The target is an AlpA family phage regulatory protein from Stenotrophomonas.

Target sequence: MGAAENIPEILLKLEQVEAQTGMKKSYIYREMEKGTFPPRHKVGGGTRWYQSDVQRWIHARRRAPMWTPENAVQVAANCDGSGS

Starting binder: PSLEEIRFNRINDVFDDLSKILKKRLKELKDNGASADEIRKVFNKEFDKIADTILKLAKKSGVSVKEMRKQINLGRKADEEELEEILEEVKNQ

Predicted structure:
Amino acid sequence: MGAAENIPEILLKLEQVEAQTGMKKSYIYREMEKGTFPPRHKVGGGTRWYQSDVQRWIHARRRAPMWTPENAVQVAANCDGSGS
Amino acid sequence: PSLEEIRFNRINDVFDDLSKILKKRLKELKDNGASADEIRKVFNKEFDKIADTILKLAKKSGVSVKEMRKQINLGRKADEEELEEILEEVKNQ
Repeated sequence: MGAAENIPEILLKLEQVEAQTGMKKSYIYREMEKGTFPPRHKVGGGTRWYQSDVQRWIHARRRAPMWTPENAVQVAANCDGSGS
Repeated sequence: PSLEEIRFNRINDVFDDLSKILKKRLKELKDNGASADEIRKVFNKEFDKIADTILKLAKKSGVSVKEMRKQINLGRKADEEELEEILEEVKNQ
């Protein structure tokens, strides 16, 4: 448990979500339709995502076993082989 | 991924690029004093042109037109949400 758990939440515009995830609008909306991307919210007439939701989604994409410096070297050597 | 999936994704990249260009044009109209009604009319006309272009690309590329229509519908919802923010800014000026 961290000591500063009340850090204010940040609301992201679509452009910011695209920049942080590396995914484009069409992908993001397709994944939301499937229920595999965090929902959007209407705030003050604009569409926003919570930063913590986007970060959680990013972390959930991690499929490798435990990341270590040794695994990072091995993955880089084989990165053109099997993208799962 | 299959060749069809690769082509589908490339067409979606074109779609996303065209949507960004449209969004920039709408913001320019707002900055130049266009009314909400004018901006909405430009959006509808230009989005229909984008949709037609994307469907023609899907047909020529052998990609499923039905699946591309679904993507276009999702893209329209996304772009309409961005439009609503622009329109609210115009009404609050």

Every structure and binding outcome below is a prediction from modelled complexes of target and binder, not a measurement.

## Mutant 1: D13Q, D16E, A78P, E81Q

Q: In the starting binder, Asp13 forms a salt bridge with target Lys24, and Asp16 rests against Lys24 and hydrogen-bonds to target Ser26. Ala78 sits against the target's Lys25 and Tyr29, while Glu81 bonds to its Tyr29 and Arg40. Is this mutant an improvement or a regression?

A: A large predicted regression, with no reliable placement on the target. Losing acids that face basic residues and putting proline in helix 3 could both contribute.

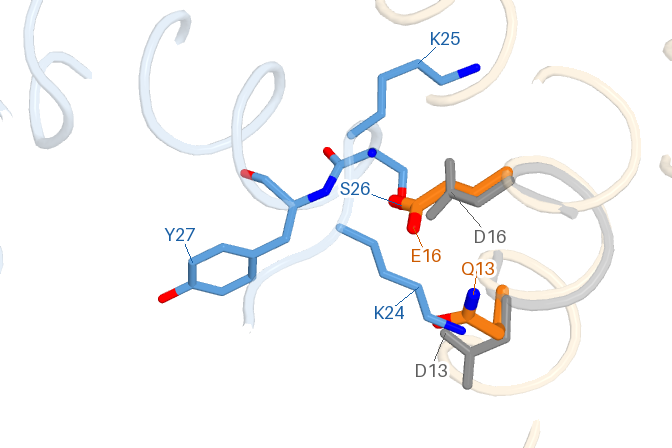
D16E and D13Q overlaid on the earlier pose near target Lys24, Lys25, Ser26 and Tyr27, with old side chains gray, new ones orange and target residues blue. Dashes in these pictures mark polar contacts in a single prediction; a bond that most other predictions lack is treated as absent in the text.

## Mutant 2: F8H, D16P, E82K, E88Y

Q: Phe8 grazes target Arg30, Asp16 holds target Ser26, Glu82 leans on target Leu14, and Glu88 has no steady partner. Would you expect these substitutions to help the binder engage?

A: No, they should hinder it badly, and the complex is left uncertain. Proline cannot supply aspartate's side-chain hydrogen bond and may distort helix 1.

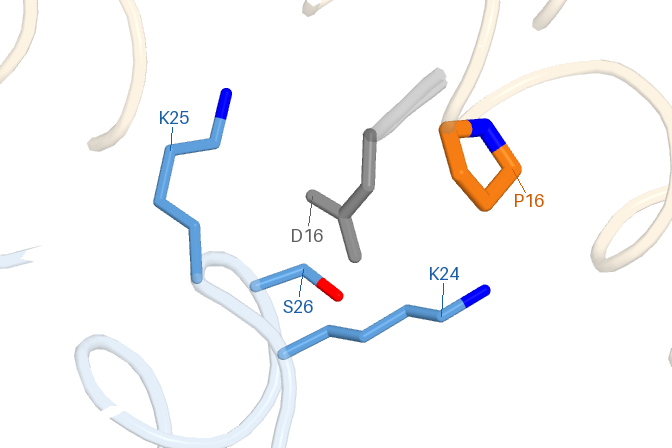
D16P overlaid on the earlier pose beside target Lys24, Lys25 and Ser26.

## Mutant 3: N12M, Q71L, E82D, E85L

Q: Asn12, Gln71 and Glu82 touch the target's Ser26, Arg30 and Leu14, respectively. Glu85 lies against its Gly46 and pairs with its Arg48. Do these substitutions favour binding or disfavour it?

A: They strongly disfavour it in the prediction. Met12 reaches target Tyr27, Leu71 shifts to Ser26 and Asp82 pairs with Lys25. But Leu85 only skims the target's glycine loop, and binder Glu81 loses its hydrogen bond to Tyr29. The lost polar contacts may outweigh the gains.

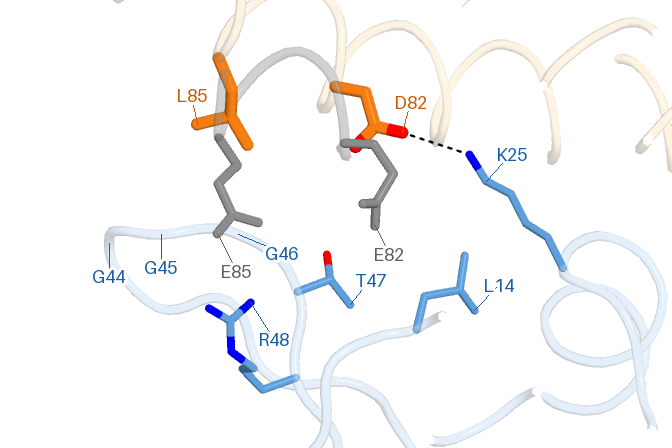
E85L and E82D with target Leu14, Lys25 and Gly44 through Arg48.

## Mutant 4: F8R, D16E, S19D, K23D

Q: Asp16 grips target Ser26 and Ser19 hydrogen-bonds to target Lys25, while Phe8 and Lys23 brush the target's Arg30 and Glu15. How would this mutant change engagement?

A: Predicted engagement weakens sharply, and no dependable pose emerges. Arg8 and Asp23 would each face a like charge, and Glu16 may be too long for aspartate's hydrogen bonds.

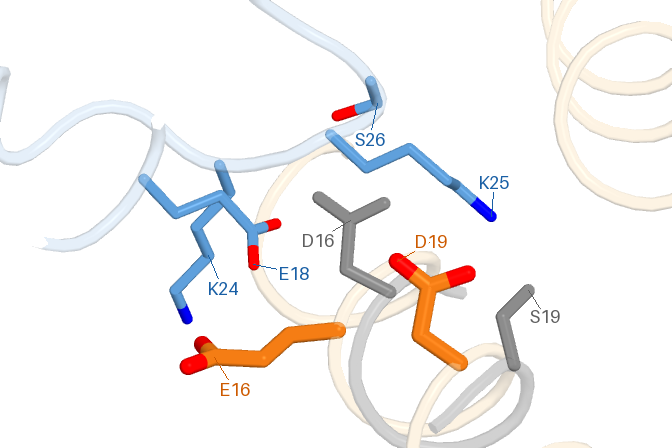
D16E and S19D overlaid on the earlier pose near target Glu18, Lys24, Lys25 and Ser26.

## Mutant 5: K20R, A78L, E82M, E85S

Q: Lys20 is at the fringe, by target Glu18. Ala78 nestles against the target's Lys25 and Tyr29, Glu82 meets its Leu14, and Glu85 pairs with its Arg48. Does this mutant improve on the running best or regress?

A: It is predicted to regress severely, with no clear docking position. Leucine may crowd the space alanine fits, and serine cannot form a salt bridge.

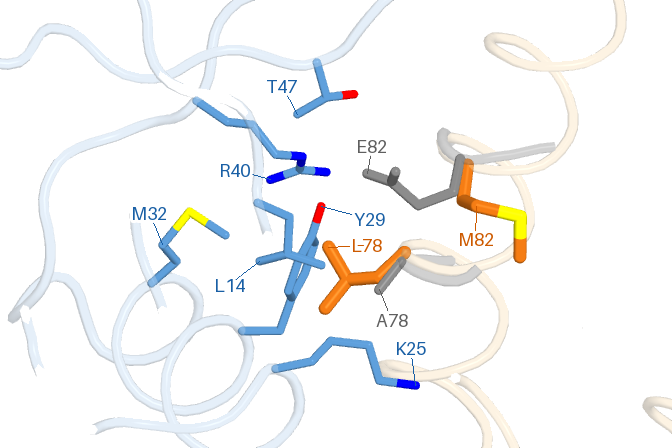
A78L and E82M overlaid on the earlier pose near target Leu14, Lys25, Tyr29 and Arg40.

## Mutant 6: D16E, Q71W, L74E, E82M

Q: Asp16 bonds to target Ser26, and Gln71, Leu74 and Glu82 rest on the target's Arg30, Glu33 and Leu14. Should these substitutions help?

A: No, they should hurt considerably, and the modelled pose is unreliable. Glu74 would put an acid beside target Glu33. D16E recurs here, though again in company that obscures its own effect.

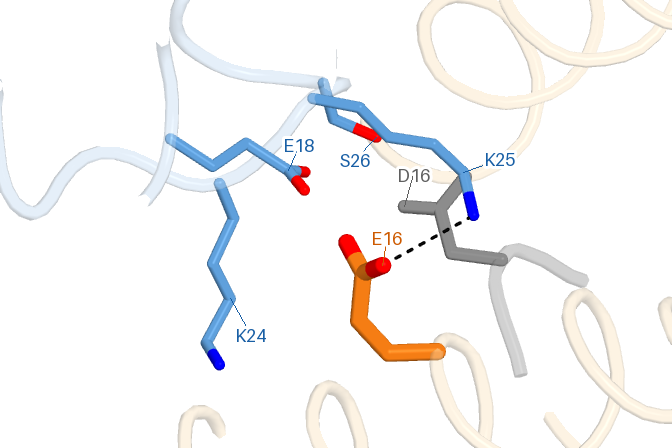
D16E with target Glu18, Lys24, Lys25 and Ser26.

## Mutant 7: K20E, K23R, L74Q, E84L

Q: Leu74 lies against target Glu33, while Lys20, Lys23 and Glu84 make only glancing contact with the target's Glu18, Glu15 and Gly45. Is binding favoured or disfavoured?

A: Heavily disfavoured, by prediction. Gln74 moves to target Tyr29, Glu20 and Arg23 stay peripheral, and Leu84 finds no steady partner. Binder Lys27 gains a salt bridge to target Glu15, but Asp13 loses its bridge to Lys24, perhaps a poor trade.

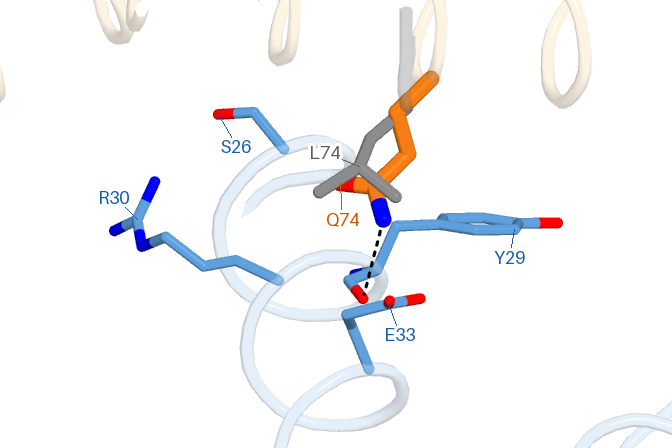
L74Q with target Ser26, Tyr29, Arg30 and Glu33.

## Mutant 8: S19A, K20R, A78M, E82L

Q: Ser19 and Ala78 both contact target Lys25, Lys20 skims target Glu18, and Glu82 touches target Leu14. What happens to engagement?

A: It is predicted to fall steeply, leaving no trustworthy pose. Ala19 lacks the hydrogen-bonding hydroxyl, and methionine may be too bulky at 78.

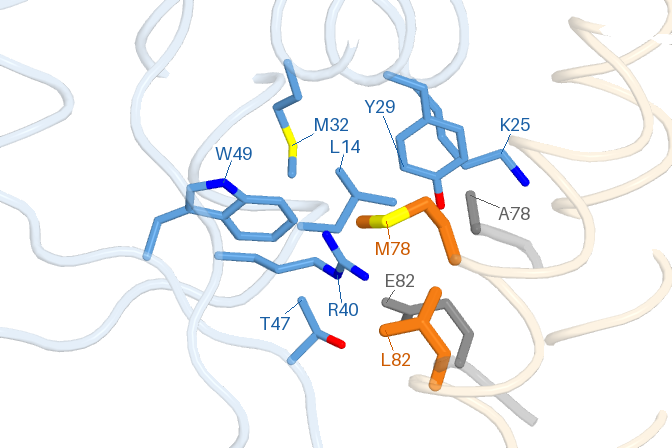
A78M and E82L with target residues including Leu14, Lys25, Tyr29 and Trp49.

## Mutant 9: N12Y, D16G, A78Y, D79W

Q: Asn12 and Asp16 meet target Ser26, Ala78 sits by target Tyr29, and Asp79 forms a salt bridge with target Lys25. Is this an improvement or a regression?

A: A major predicted regression, with the binder's position unresolved. Polar contacts at 16 and 79 are given up, and the aromatic rings may not fit.

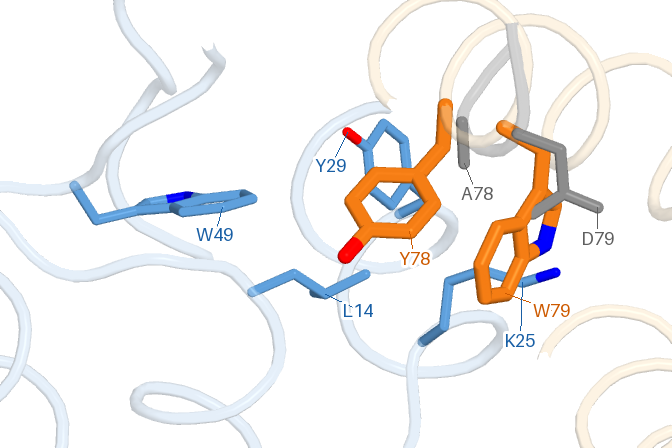
A78Y and D79W overlaid on the earlier pose near target Leu14, Lys25, Tyr29 and Trp49.

## Mutant 10: D17Y

Q: Asp17, in helix 1, only just reaches target Lys24. Would you expect tyrosine to help?

A: No, it should hinder engagement greatly. Tyr17 makes no steady contact, and binder Glu85 slips off target Gly46. Negative charge near Lys24 may matter, but the contacts do not explain so large a drop.

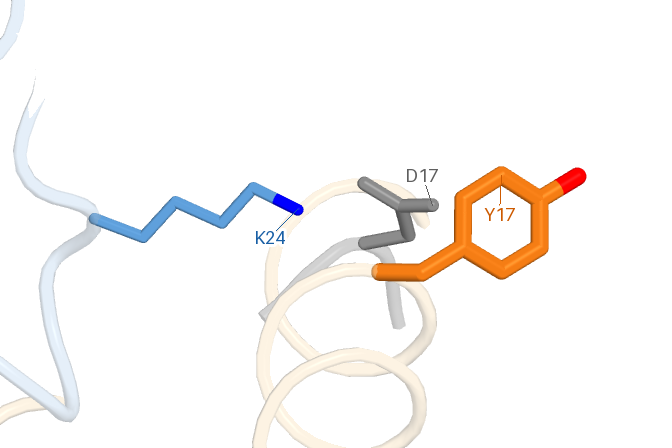
D17Y beside target Lys24.

## Mutant 11: E81D

Q: Glu81, in helix 3, hydrogen-bonds to target Tyr29 and forms a salt bridge along target Arg40. Does a shorter acid favour binding or disfavour it?

A: It favours predicted binding, and this mutant becomes the running best. Asp81 keeps those contacts and adds a salt bridge to target Lys42, although binder Glu85 comes away from Gly46. The shorter side chain seems to place its charge where both basic residues can share it.

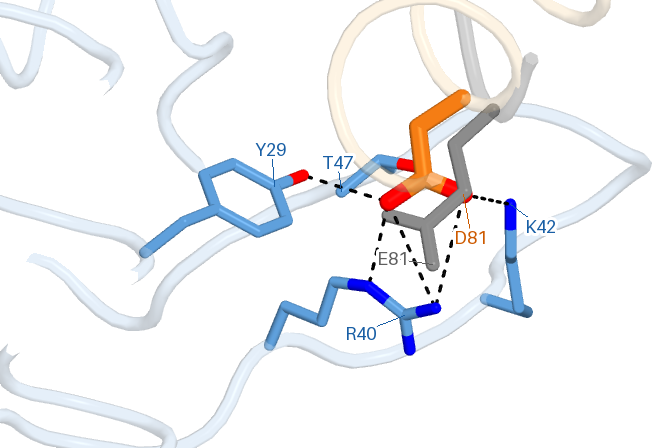
E81D with target Tyr29, Arg40, Lys42 and Thr47.

## Mutant 12: D13E, A78M, D79E, E85I

Q: In the running best, now carrying Asp81, Asp13 pairs with target Lys24, Asp79 with Lys25, and Glu85 with Lys13 and Arg48. Ala78 still sits by target Tyr29. How would these substitutions change engagement?

A: They weaken it greatly in the prediction, and no firm pose is found. Ile85 cannot form salt bridges, and crowding at 78 is again plausible.

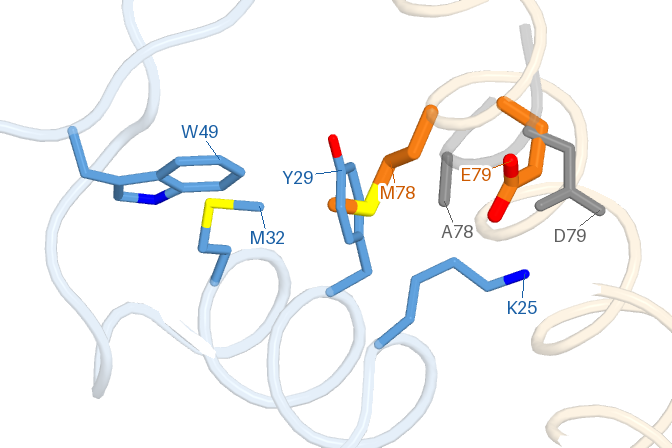
A78M and D79E overlaid on the earlier pose near target Lys25, Tyr29, Met32 and Trp49.

## Mutant 13: S19G, A78V, D81E, E82F

Q: Ser19 and Ala78 contact target Lys25, Asp81 bridges target Arg40 and Lys42, and Glu82 meets target Leu14. Is this a step forward or back?

A: A long step back in predicted binding, without a credible pose. D81E undoes the earlier gain, but the starting binder docked with Glu81, so the other substitutions probably contribute. Even valine may be too wide at 78.

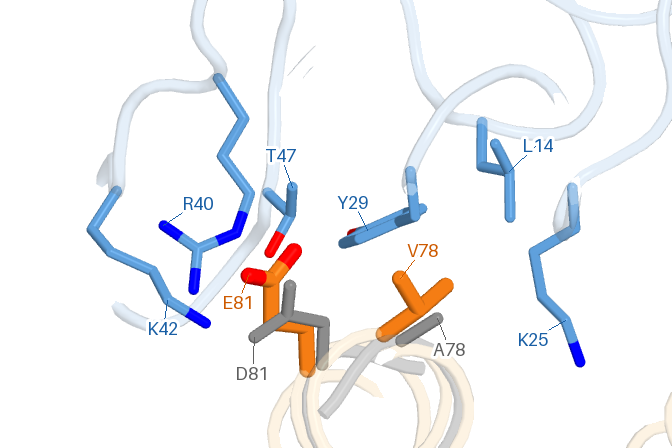
D81E and A78V overlaid on the earlier pose near target Lys25, Tyr29, Arg40 and Lys42.

## Mutant 14: L74Y, A78L, D81A, E89L

Q: Leu74 touches target Glu33, Ala78 and Asp81 both meet target Tyr29, and Glu89 has no regular partner. Should this mutant engage better?

A: No, it should engage far less well, and its placement is doubtful. Ala81 cannot pair with target Arg40 or Lys42, and the larger residues at 74 and 78 may hold helix 3 away.

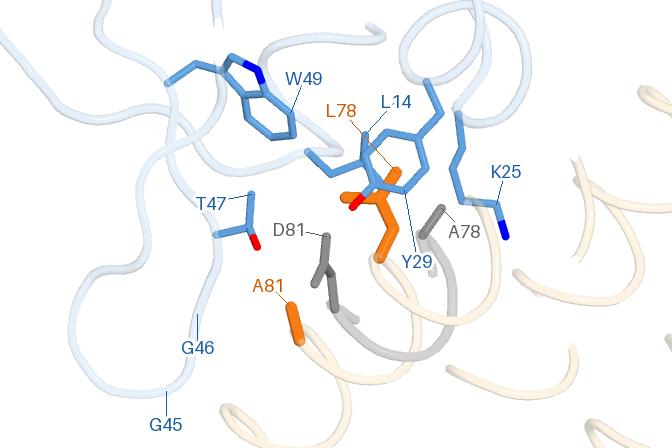
A78L and D81A with target residues including Lys25, Tyr29 and Thr47.

## Mutant 15: N9E, N12M, L74I, E88V

Q: Asn9 and Asn12 brush target Arg30, with Asn12 also near Ser26. Leu74 rests on target Glu33, and Glu88 skims target Gly44 and Gly45. Do these substitutions favour binding?

A: Yes, the prediction improves, and all four join the running best. Glu9 forms a salt bridge with Arg30, Ile74 contacts Tyr29 as well as Glu33, and Val88 settles against Gly45, while Met12 remains marginal. Binder Lys77 no longer sits close to the like charge of target Arg40, though Gln71 loses a hydrogen bond to the Ser26 backbone. Better charge pairing and packing probably help, but no one substitution can take the credit.

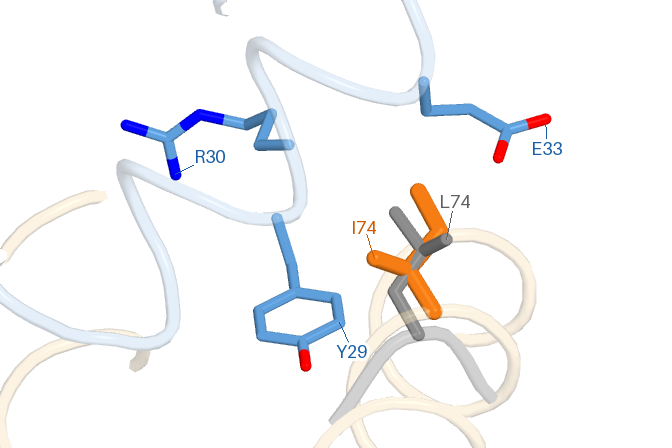
L74I with target Tyr29, Arg30 and Glu33.

## Mutant 16: D13M, I74V, K77D, D81S

Q: Asp13 pairs with target Lys24, Ile74 covers target Tyr29 and Glu33, Lys77 grazes Glu33, and Asp81 bonds to the target's Tyr29, Arg40 and Lys42. How does engagement change?

A: It is predicted to weaken markedly. Val74 keeps isoleucine's contacts and Asp77 pairs with Arg40, but Met13 has no steady partner and Ser81 only hydrogen-bonds to Arg40. The new acid apparently cannot make up for those removed.

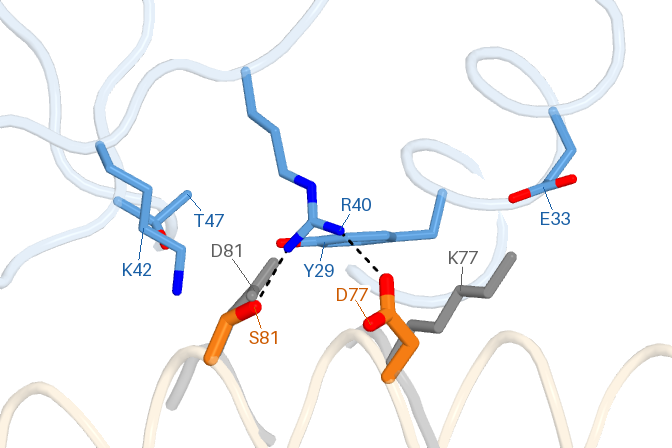
D81S and K77D with target Tyr29, Glu33, Arg40, Lys42 and Thr47.

## What this target wants

The best design overall is mutant 15, which adds N9E, N12M, L74I, E81D and E88V to the starting binder and has a confidently predicted interface.

Final binder: PSLEEIRFERIMDVFDDLSKILKKRLKELKDNGASADEIRKVFNKEFDKIADTILKLAKKSGVSVKEMRKQINIGRKADEDELEEILVEVKNQ

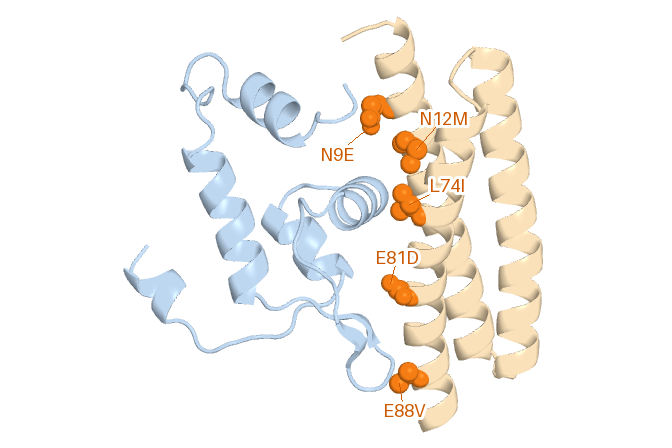
The final complex, with the target pale blue, the binder pale orange and side chains that differ from the start as orange spheres.

The predictions favour acids aimed at the target's basic residues. On binder helix 1, Glu9 meets Arg30 and Asp13 meets Lys24, while Asp16 hydrogen-bonds to Ser26. On helix 3, Asp79 meets Lys25, Glu85 meets Arg48, and Asp81 engages Tyr29, Arg40 and Lys42. Aspartate over glutamate at 81 is the one gain traced to a single substitution. Binder Lys23 supplies the opposite charge for target Glu15.

Among these charges, the favoured design uses compact nonpolar side chains: Ile74 and Ala78 against target Tyr29, and Val88 against Gly45. Binder Gln71 and Glu82 rest on the target's Arg30 and Leu14.

The predictions argue against trading interface acids for neutral residues, and against tyrosine at the seemingly peripheral Asp17. Above all, they favour keeping Asp16 and a small Ala78: every mutant that lacked a reliable pose had changed at least one of them, though always alongside other substitutions.